# Fitting a nanobody to a DUF2007 domain

A phenylalanine sits on a helix of this target, with acidic residues a turn away on either side and a strand nearby. The protein is a DUF2007 domain-containing protein from Weeksellaceae, and the binder is a nanobody.

Target: MKNPVPVFESESEKEIITVKALLEDAGIAVTDSGADHPKEDNGLASLFVDLPDEARAFKIIDAWLQENESE

Starting nanobody: QVQLVESGGGLVQAGDSLRLSCAASGRIRSNYVLAWFRQAPGKEREFVAAIRWIGSSTYYADSVRGRFTISKDNAKNTVNLRMNSLKSEDTAIYYCAALRPYAGDYIYDEEEYDYWGQGTQVTVSS

Structure prediction before any mutation:
């Protein structure tokens, strides 16, 4: 991953796993930062994609959030 | 649940710079889009600039591209608009707005924004 940018973060490991799988199913390479930055992460995990994939990732994430967000 | 308060407006001369801030109170999710709109006297409100709270995506209206810079400060829970090379046509009430994420290309449409501030006046005299 040459230019990683964050596209999602959550306190919920379940959300991280779900969103990571959605992005990977779409062919987007994903890096999970939770294991790499425990001190600075402070319990939040982040998903990173390569910069050229950012727009596609947001489209997928936004659709997922729309279906799963409490009104 | 989210309240937005703009500050930093004022009277400046053409060619001057000005920095607007939008302070958010309440819960801002990392995937929200924060934007600035403006409304000049006798005109419809128009999109100025937007930034996603997470990531690096920024968006600008053609009329301000290269002159205005939107940025965020996560520690202060603020979004900022630095306006350089101001012109008289930049005179307007500037509004901060927040958009919950939805599918589609909707960032430019004021109808899609859920939360709005009260606005701050920017006046650029010639």
């Amino acid at each position: 991953m040459k230019n990683p940018v964050p596209v999602f973060e959550s306190e919920s490991e379940k959300e991280i796993i779900t969103v990571k799988a959605l992005l990977e199913d779409a062919g987007i390479a994903v890096t999970d930062s939770g294991a790499d930055h425990p001190k600075e992460d402070n319990g939040l995990a982040s998903l990173f994609v390569d910069l050229p994939d950012e727009a596609r990732a947001f489209k997928i994430i936004d659709a997922w959030l729309q279906e799963n967000e409490s009104e | 649940q989210v309240q937005l308060v703009e500050s930093g407006g004022g009277l400046v001369q053409a060619g001057d710079s000005l920095r607007l801030s939008c302070a958010a109170s309440g819960r801002i999710r990392s995937n929200y889009v924060l934007a600035w709109f403006r409304q000049a006297p006798g005109k419809e409100r128009e999109f100025v600039a937007a930034i996603r709270w997470i990531g690096s995506s920024t968006y600008y209206a053609d009329s301000v591209r290269g002159r205005f810079t939107i940025s965020k400060d996560n520690a202060k829970n603020t979004v900022n608009l630095r306006m350089n090379s101001l012109k008289s046509e930049d005179t307007a009430i500037y509004y901060c707005a927040a958009l919950r994420p939805y599918a589609g290309d909707y960032i430019y449409d004021e109808e899609e924004y859920d939360y709005w501030g009260q606005g701050t006046q920017v006046t650029v005299s010639s």

All structures and binding outcomes here are computed, and none has been measured. Numbering runs sequentially along each chain, without an antibody scheme. Each variant alters the nanobody's working design, the best so far.

## CDR2 and its neighbours at the helix and strand

What is the verdict on N to E at position 31 with G to T at position 55? N31, in CDR1, rests against target L65, while G55, in CDR2, makes a backbone-to-backbone hydrogen bond with target P6.

Result: predicted to be detrimental. The complex has no reliable pose. Extra charge near an acidic helix or crowding at the strand could be responsible.

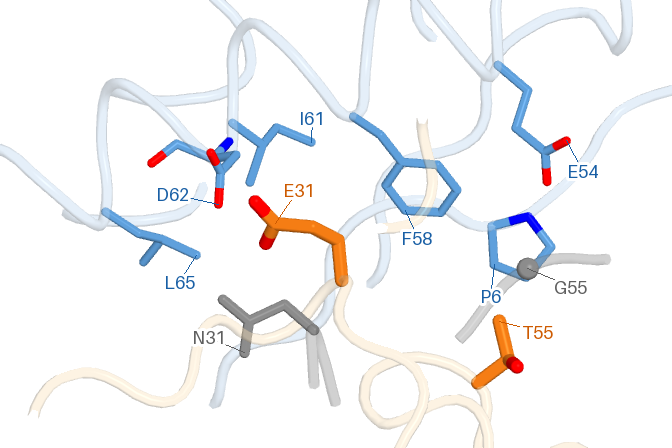
N to E at 31 and G to T at 55 near target P6 and L65, with old side chains gray, new ones orange and target residues blue. These views use one predicted model apiece and draw its polar contacts as dashes; the text counts only contacts that most of the models share.

Is binding tighter or looser after S to T at position 57? This CDR2 serine hydrogen-bonds to target E54.

Result: looser, as modelled. The placement becomes uncertain. Threonine keeps the hydroxyl, so its branch close to the backbone may be what fits poorly.

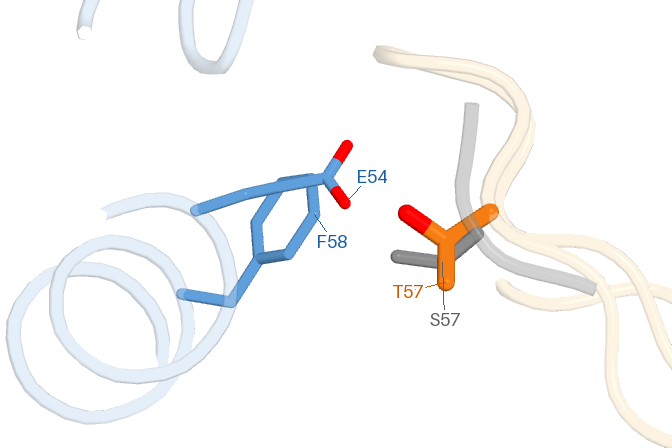
S to T at 57, overlaid on the earlier pose, with target E54 and F58.

How does G to V at position 55 stack up against the working design? The glycine holds the backbone bond to target P6.

Result: behind on predicted binding, with no convincing pose. Glycine probably allows a close approach or a loop shape that a side chain obstructs.

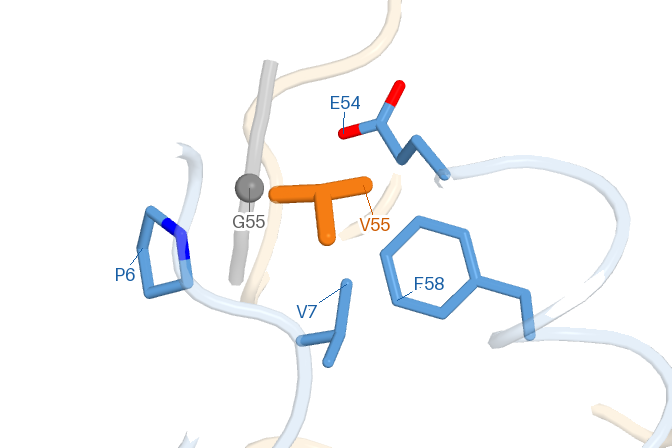
G to V at 55, overlaid on the earlier pose, near target P6 and V7.

## The acidic helix

What is the verdict on S to T at position 56 with P to R at position 101? S56 hydrogen-bonds to target E54 through both backbone and side chain, and P101, in CDR3, leans on target D62.

Result: strongly beneficial in the prediction, and both changes are kept. T56 preserves both bonds, while R101 only grazes target E69. Binder S57 gains a backbone bond to target E54 and contact with F58, and binder Y102 takes up the target L65 contact that N31 loses. Positive charge plausibly suits this acidic surface, but neither change can be credited alone.

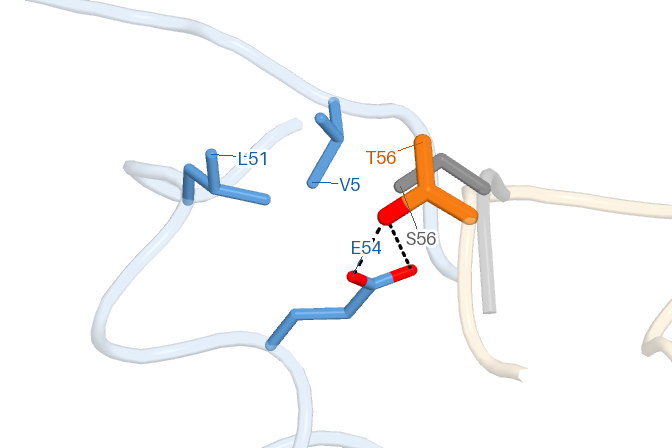
S to T at 56, with target V5, L51 and E54.

Tighter or looser after R to Y at position 27 and R to K at position 52? R27, in CDR1, has no lasting target contact. R52, in CDR2, lies against target F58 and forms a salt bridge with D62.

Result: predicted to be much looser, without a dependable pose. Lysine keeps the charge but lacks arginine's flat guanidinium group, which may matter here, though position 27 could also contribute.

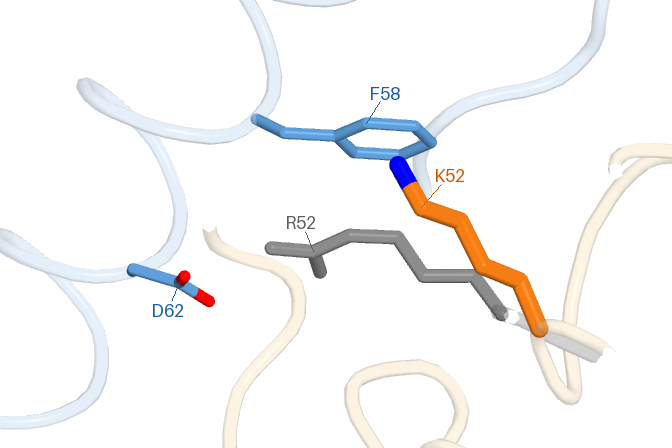
R to K at 52, beside target F58 and D62.

How does R to F at position 52 with T to S at position 56 compare? R52 spans target F58 and D62, and T56 bonds to target E54.

Result: far behind in the calculation. No clear pose emerges. Phenylalanine cannot form the salt bridge, and serine undoes part of the earlier successful pair, so both are suspects.

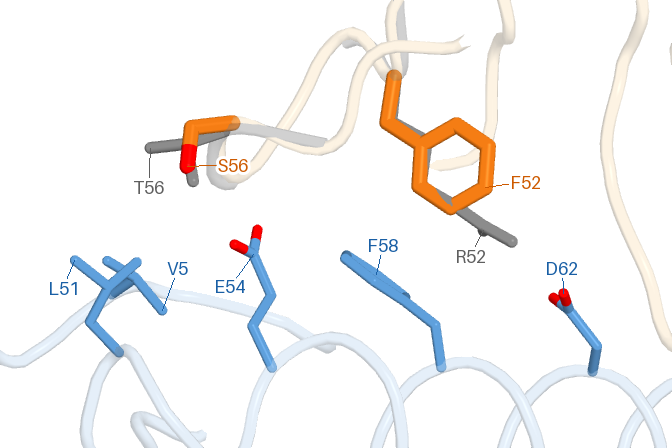
R to F at 52 and T to S at 56, overlaid on the earlier pose, with target E54, F58 and D62.

What is the verdict on S to M at position 57 with Y to F at position 106? S57 bonds to target E54 through its backbone and touches F58. Y106, in CDR3, by now only brushes target Q66.

Result: predicted to be beneficial, and both changes carry forward. M57 lies across target E54, A55 and F58, while F106 makes no consistent contact. A flexible, nonpolar chain seems well suited to this patch, although the contribution of position 106 is unresolved.

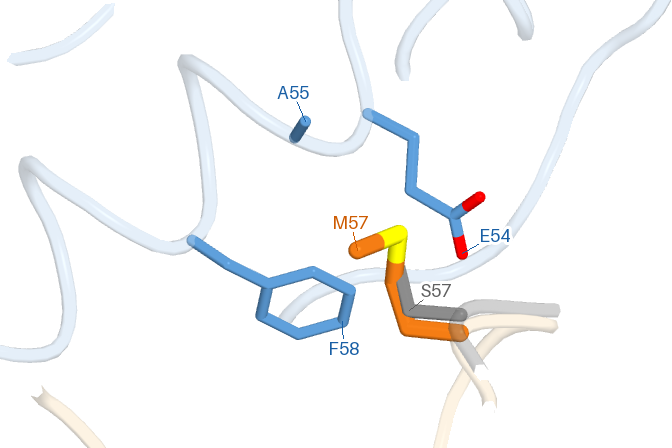
S to M at 57, with target E54, A55 and F58.

Tighter or looser after S to V at position 30 and M to V at position 57? S30, in CDR1, touches target E9, and M57 covers target E54, A55 and F58.

Result: expected to be much looser, with the pose left unsettled. Valine is shorter than methionine and branched like the threonine tried at 57. It may also be an awkward neighbour for target E9.

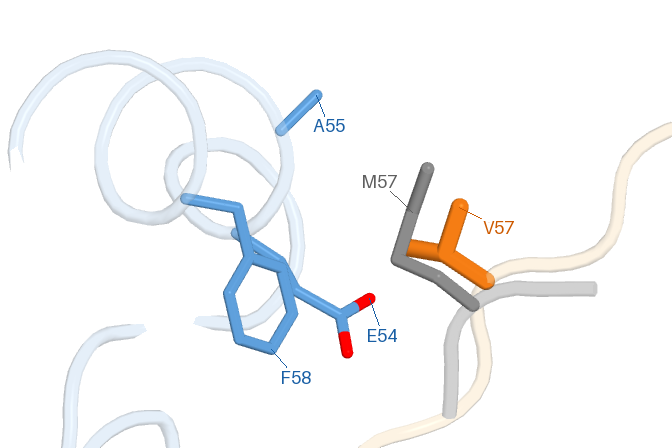
M to V at 57, with target E54, A55 and F58.

## CDR3 and the rest of the contact surface

How does Y to P at position 102 stack up? This CDR3 tyrosine contacts target D62, L65 and Q66.

Result: ahead on predicted binding, so it joins the working design. P102 touches only target D62, but binder R101 gains a backbone hydrogen bond to target Q66. Proline may hold the loop in a shape that serves its neighbour, outweighing the lost packing.

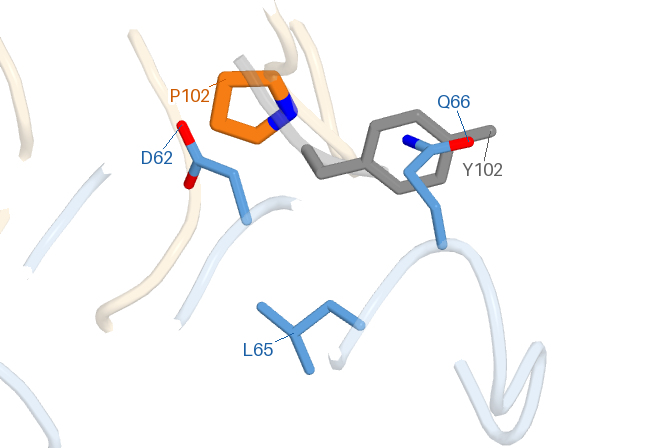
Y to P at 102, with target D62, L65 and Q66.

What is the verdict on S to I at position 30 with R to T at position 52? S30 sits against target E9, and R52 engages target F58 and D62.

Result: strongly detrimental, as computed. The nanobody cannot be placed reliably. Threonine has neither the reach nor the charge for the salt bridge, and isoleucine's share is unknown.

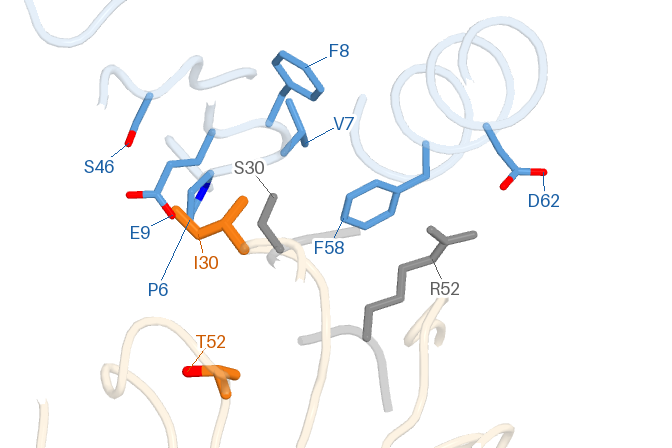
S to I at 30 and R to T at 52, with target E9, F58 and D62.

Tighter or looser after R to L at position 52 and P to E at position 102? Both original residues contact target D62, and R52 also meets F58.

Result: much looser in the model, with no trustworthy pose. The pair removes a positive charge and adds a negative one near the same aspartate, a likely electrostatic penalty.

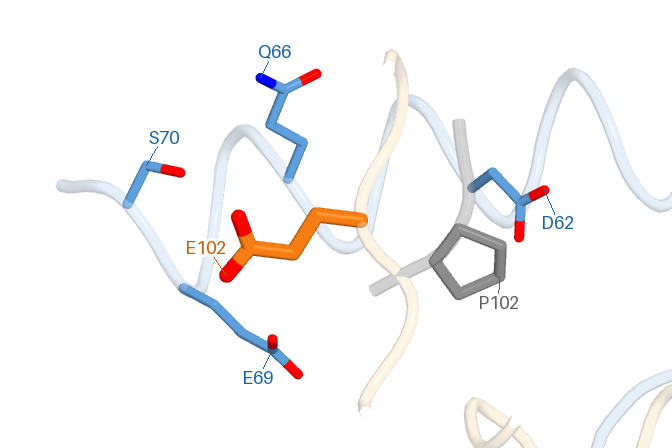
P to E at 102, near target D62, Q66 and E69.

How does R to D at position 29 with G to N at position 55 compare? R29, in CDR1, now forms a salt bridge with target E71, and G55 bonds to the backbone of target P6.

Result: predicted to fall far behind, again without a settled pose. Aspartate could repel the target's acidic tail, and asparagine may crowd the strand.

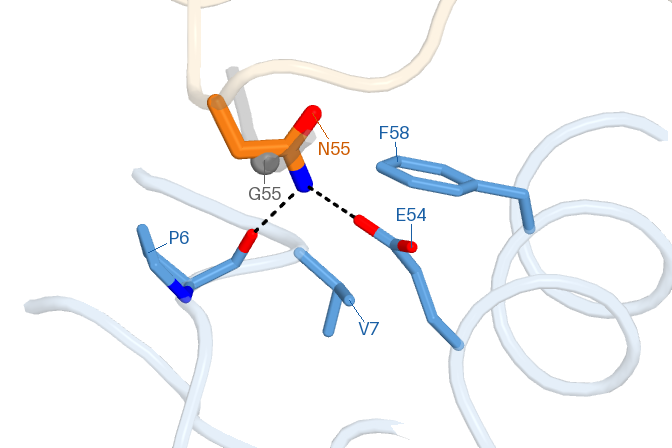
G to N at 55, near target P6 and V7.

What is the verdict on Y to N at position 32 with I to Q at position 54? Y32, in CDR1, skims target E71. I54, in CDR2, nestles against target P6, V7, F8, E9 and F58.

Result: predicted to be strongly detrimental. Q54 retains only target P6, and N32 has no stable contact. Binder S30 gains a hydrogen bond to the backbone of target E9, but that apparently cannot offset the lost nonpolar packing, the likeliest cause.

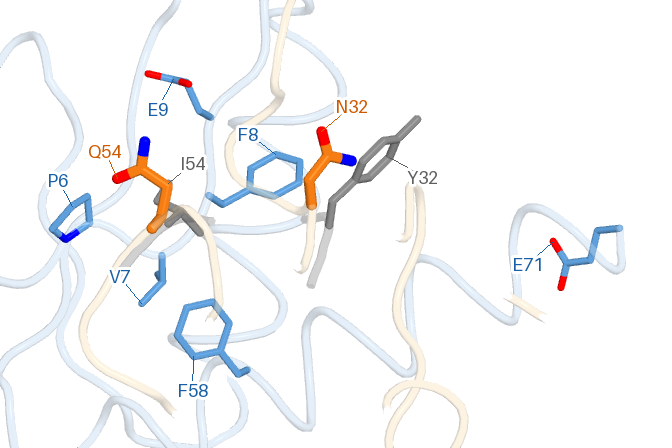
I to Q at 54 and Y to N at 32, with target P6 to E9, F58 and E71.

## Around F58 and D62

Tighter or looser after S to H at position 30 and R to D at position 52? S30 touches target E9, while R52 pairs with target D62 beside F58.

Result: computed to be much looser, and the pose is uncertain. Aspartate facing aspartate probably turns attraction into repulsion, obscuring any effect of histidine.

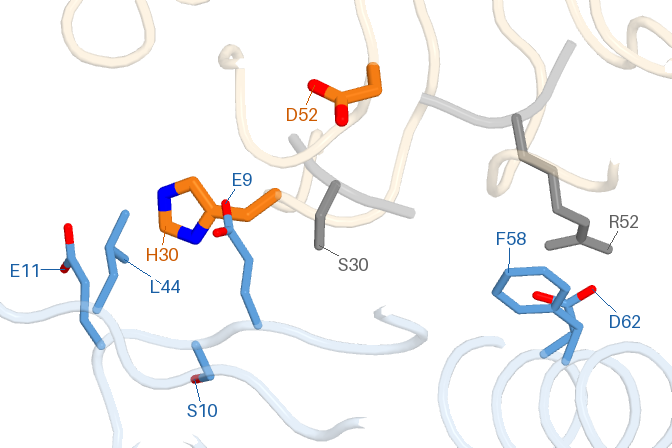
S to H at 30 and R to D at 52, with target E9, F58 and D62.

How does R to Q at position 52 with G to L at position 55 stack up? R52 holds target F58 and D62, and G55 bonds to target P6.

Result: far behind on expected binding, with no credible pose. Glutamine gives up the charge, and leucine adds bulk beside the strand. Either could be enough.

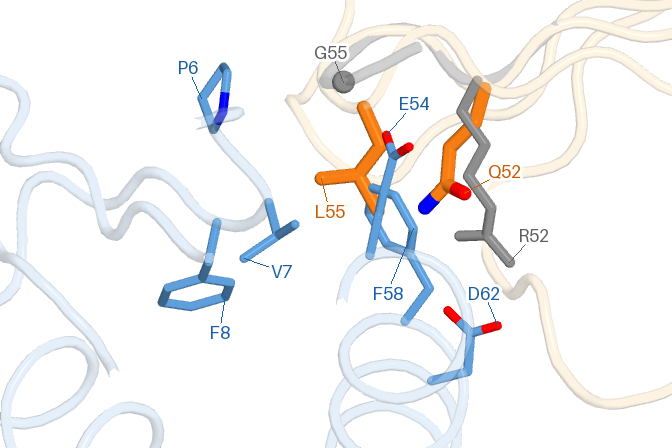
R to Q at 52 and G to L at 55, overlaid on the earlier pose, with target P6, F58 and D62.

What is the verdict on R to S at position 52 alone? The arginine supplies packing against target F58 and the salt bridge to D62.

Result: strongly detrimental in the prediction. No reliable pose remains. This change isolates position 52, and suggests that losing arginine could by itself explain the paired variants that replaced it.

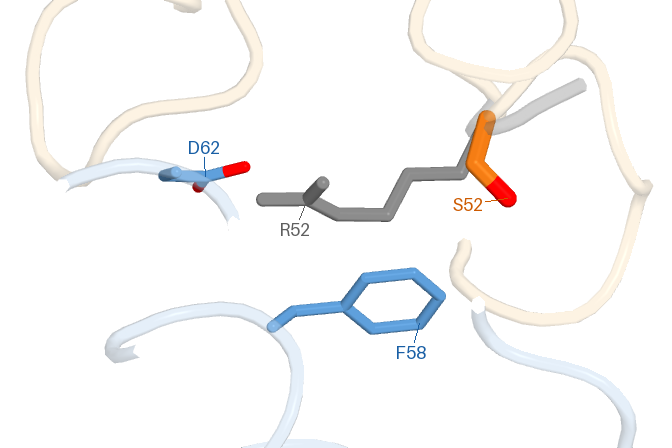
R to S at 52, overlaid on the earlier pose, with target F58 and D62.

## What this target wants

The best design carries T56, M57, R101, P102 and F106. It is predicted to bind far better than the start, with a confidently modelled interface.

Final nanobody: QVQLVESGGGLVQAGDSLRLSCAASGRIRSNYVLAWFRQAPGKEREFVAAIRWIGTMTYYADSVRGRFTISKDNAKNTVNLRMNSLKSEDTAIYYCAALRRPAGDFIYDEEEYDYWGQGTQVTVSS

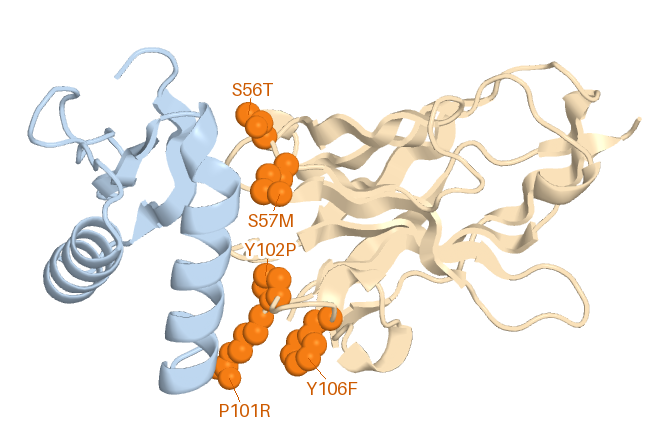
The whole final complex, with the target pale blue, the binder pale orange and side chains that differ from the start as orange spheres.

The predictions favor a CDR2 that fits both helix and strand. Binder R52 supplies positive charge for target D62 and a surface for F58, and every variant replacing it fares much worse, even with lysine. Nonpolar I54 links the strand to target F58, while G55 allows backbone bonding to target P6. Position 56 offers a hydroxyl to target E54, and position 57 appears to prefer a long, unbranched nonpolar chain.

Toward the target's acidic tail, the favored design uses R29 against target E71 and R101 against target Q66 and E69, with proline at 102. The predictions argue against replacing R52 or G55 and, less certainly, against polarity at 54, short branched residues at 57 and added negative charge facing this site. Larger residues at 30 appear only in losing pairs, so that position remains an open question.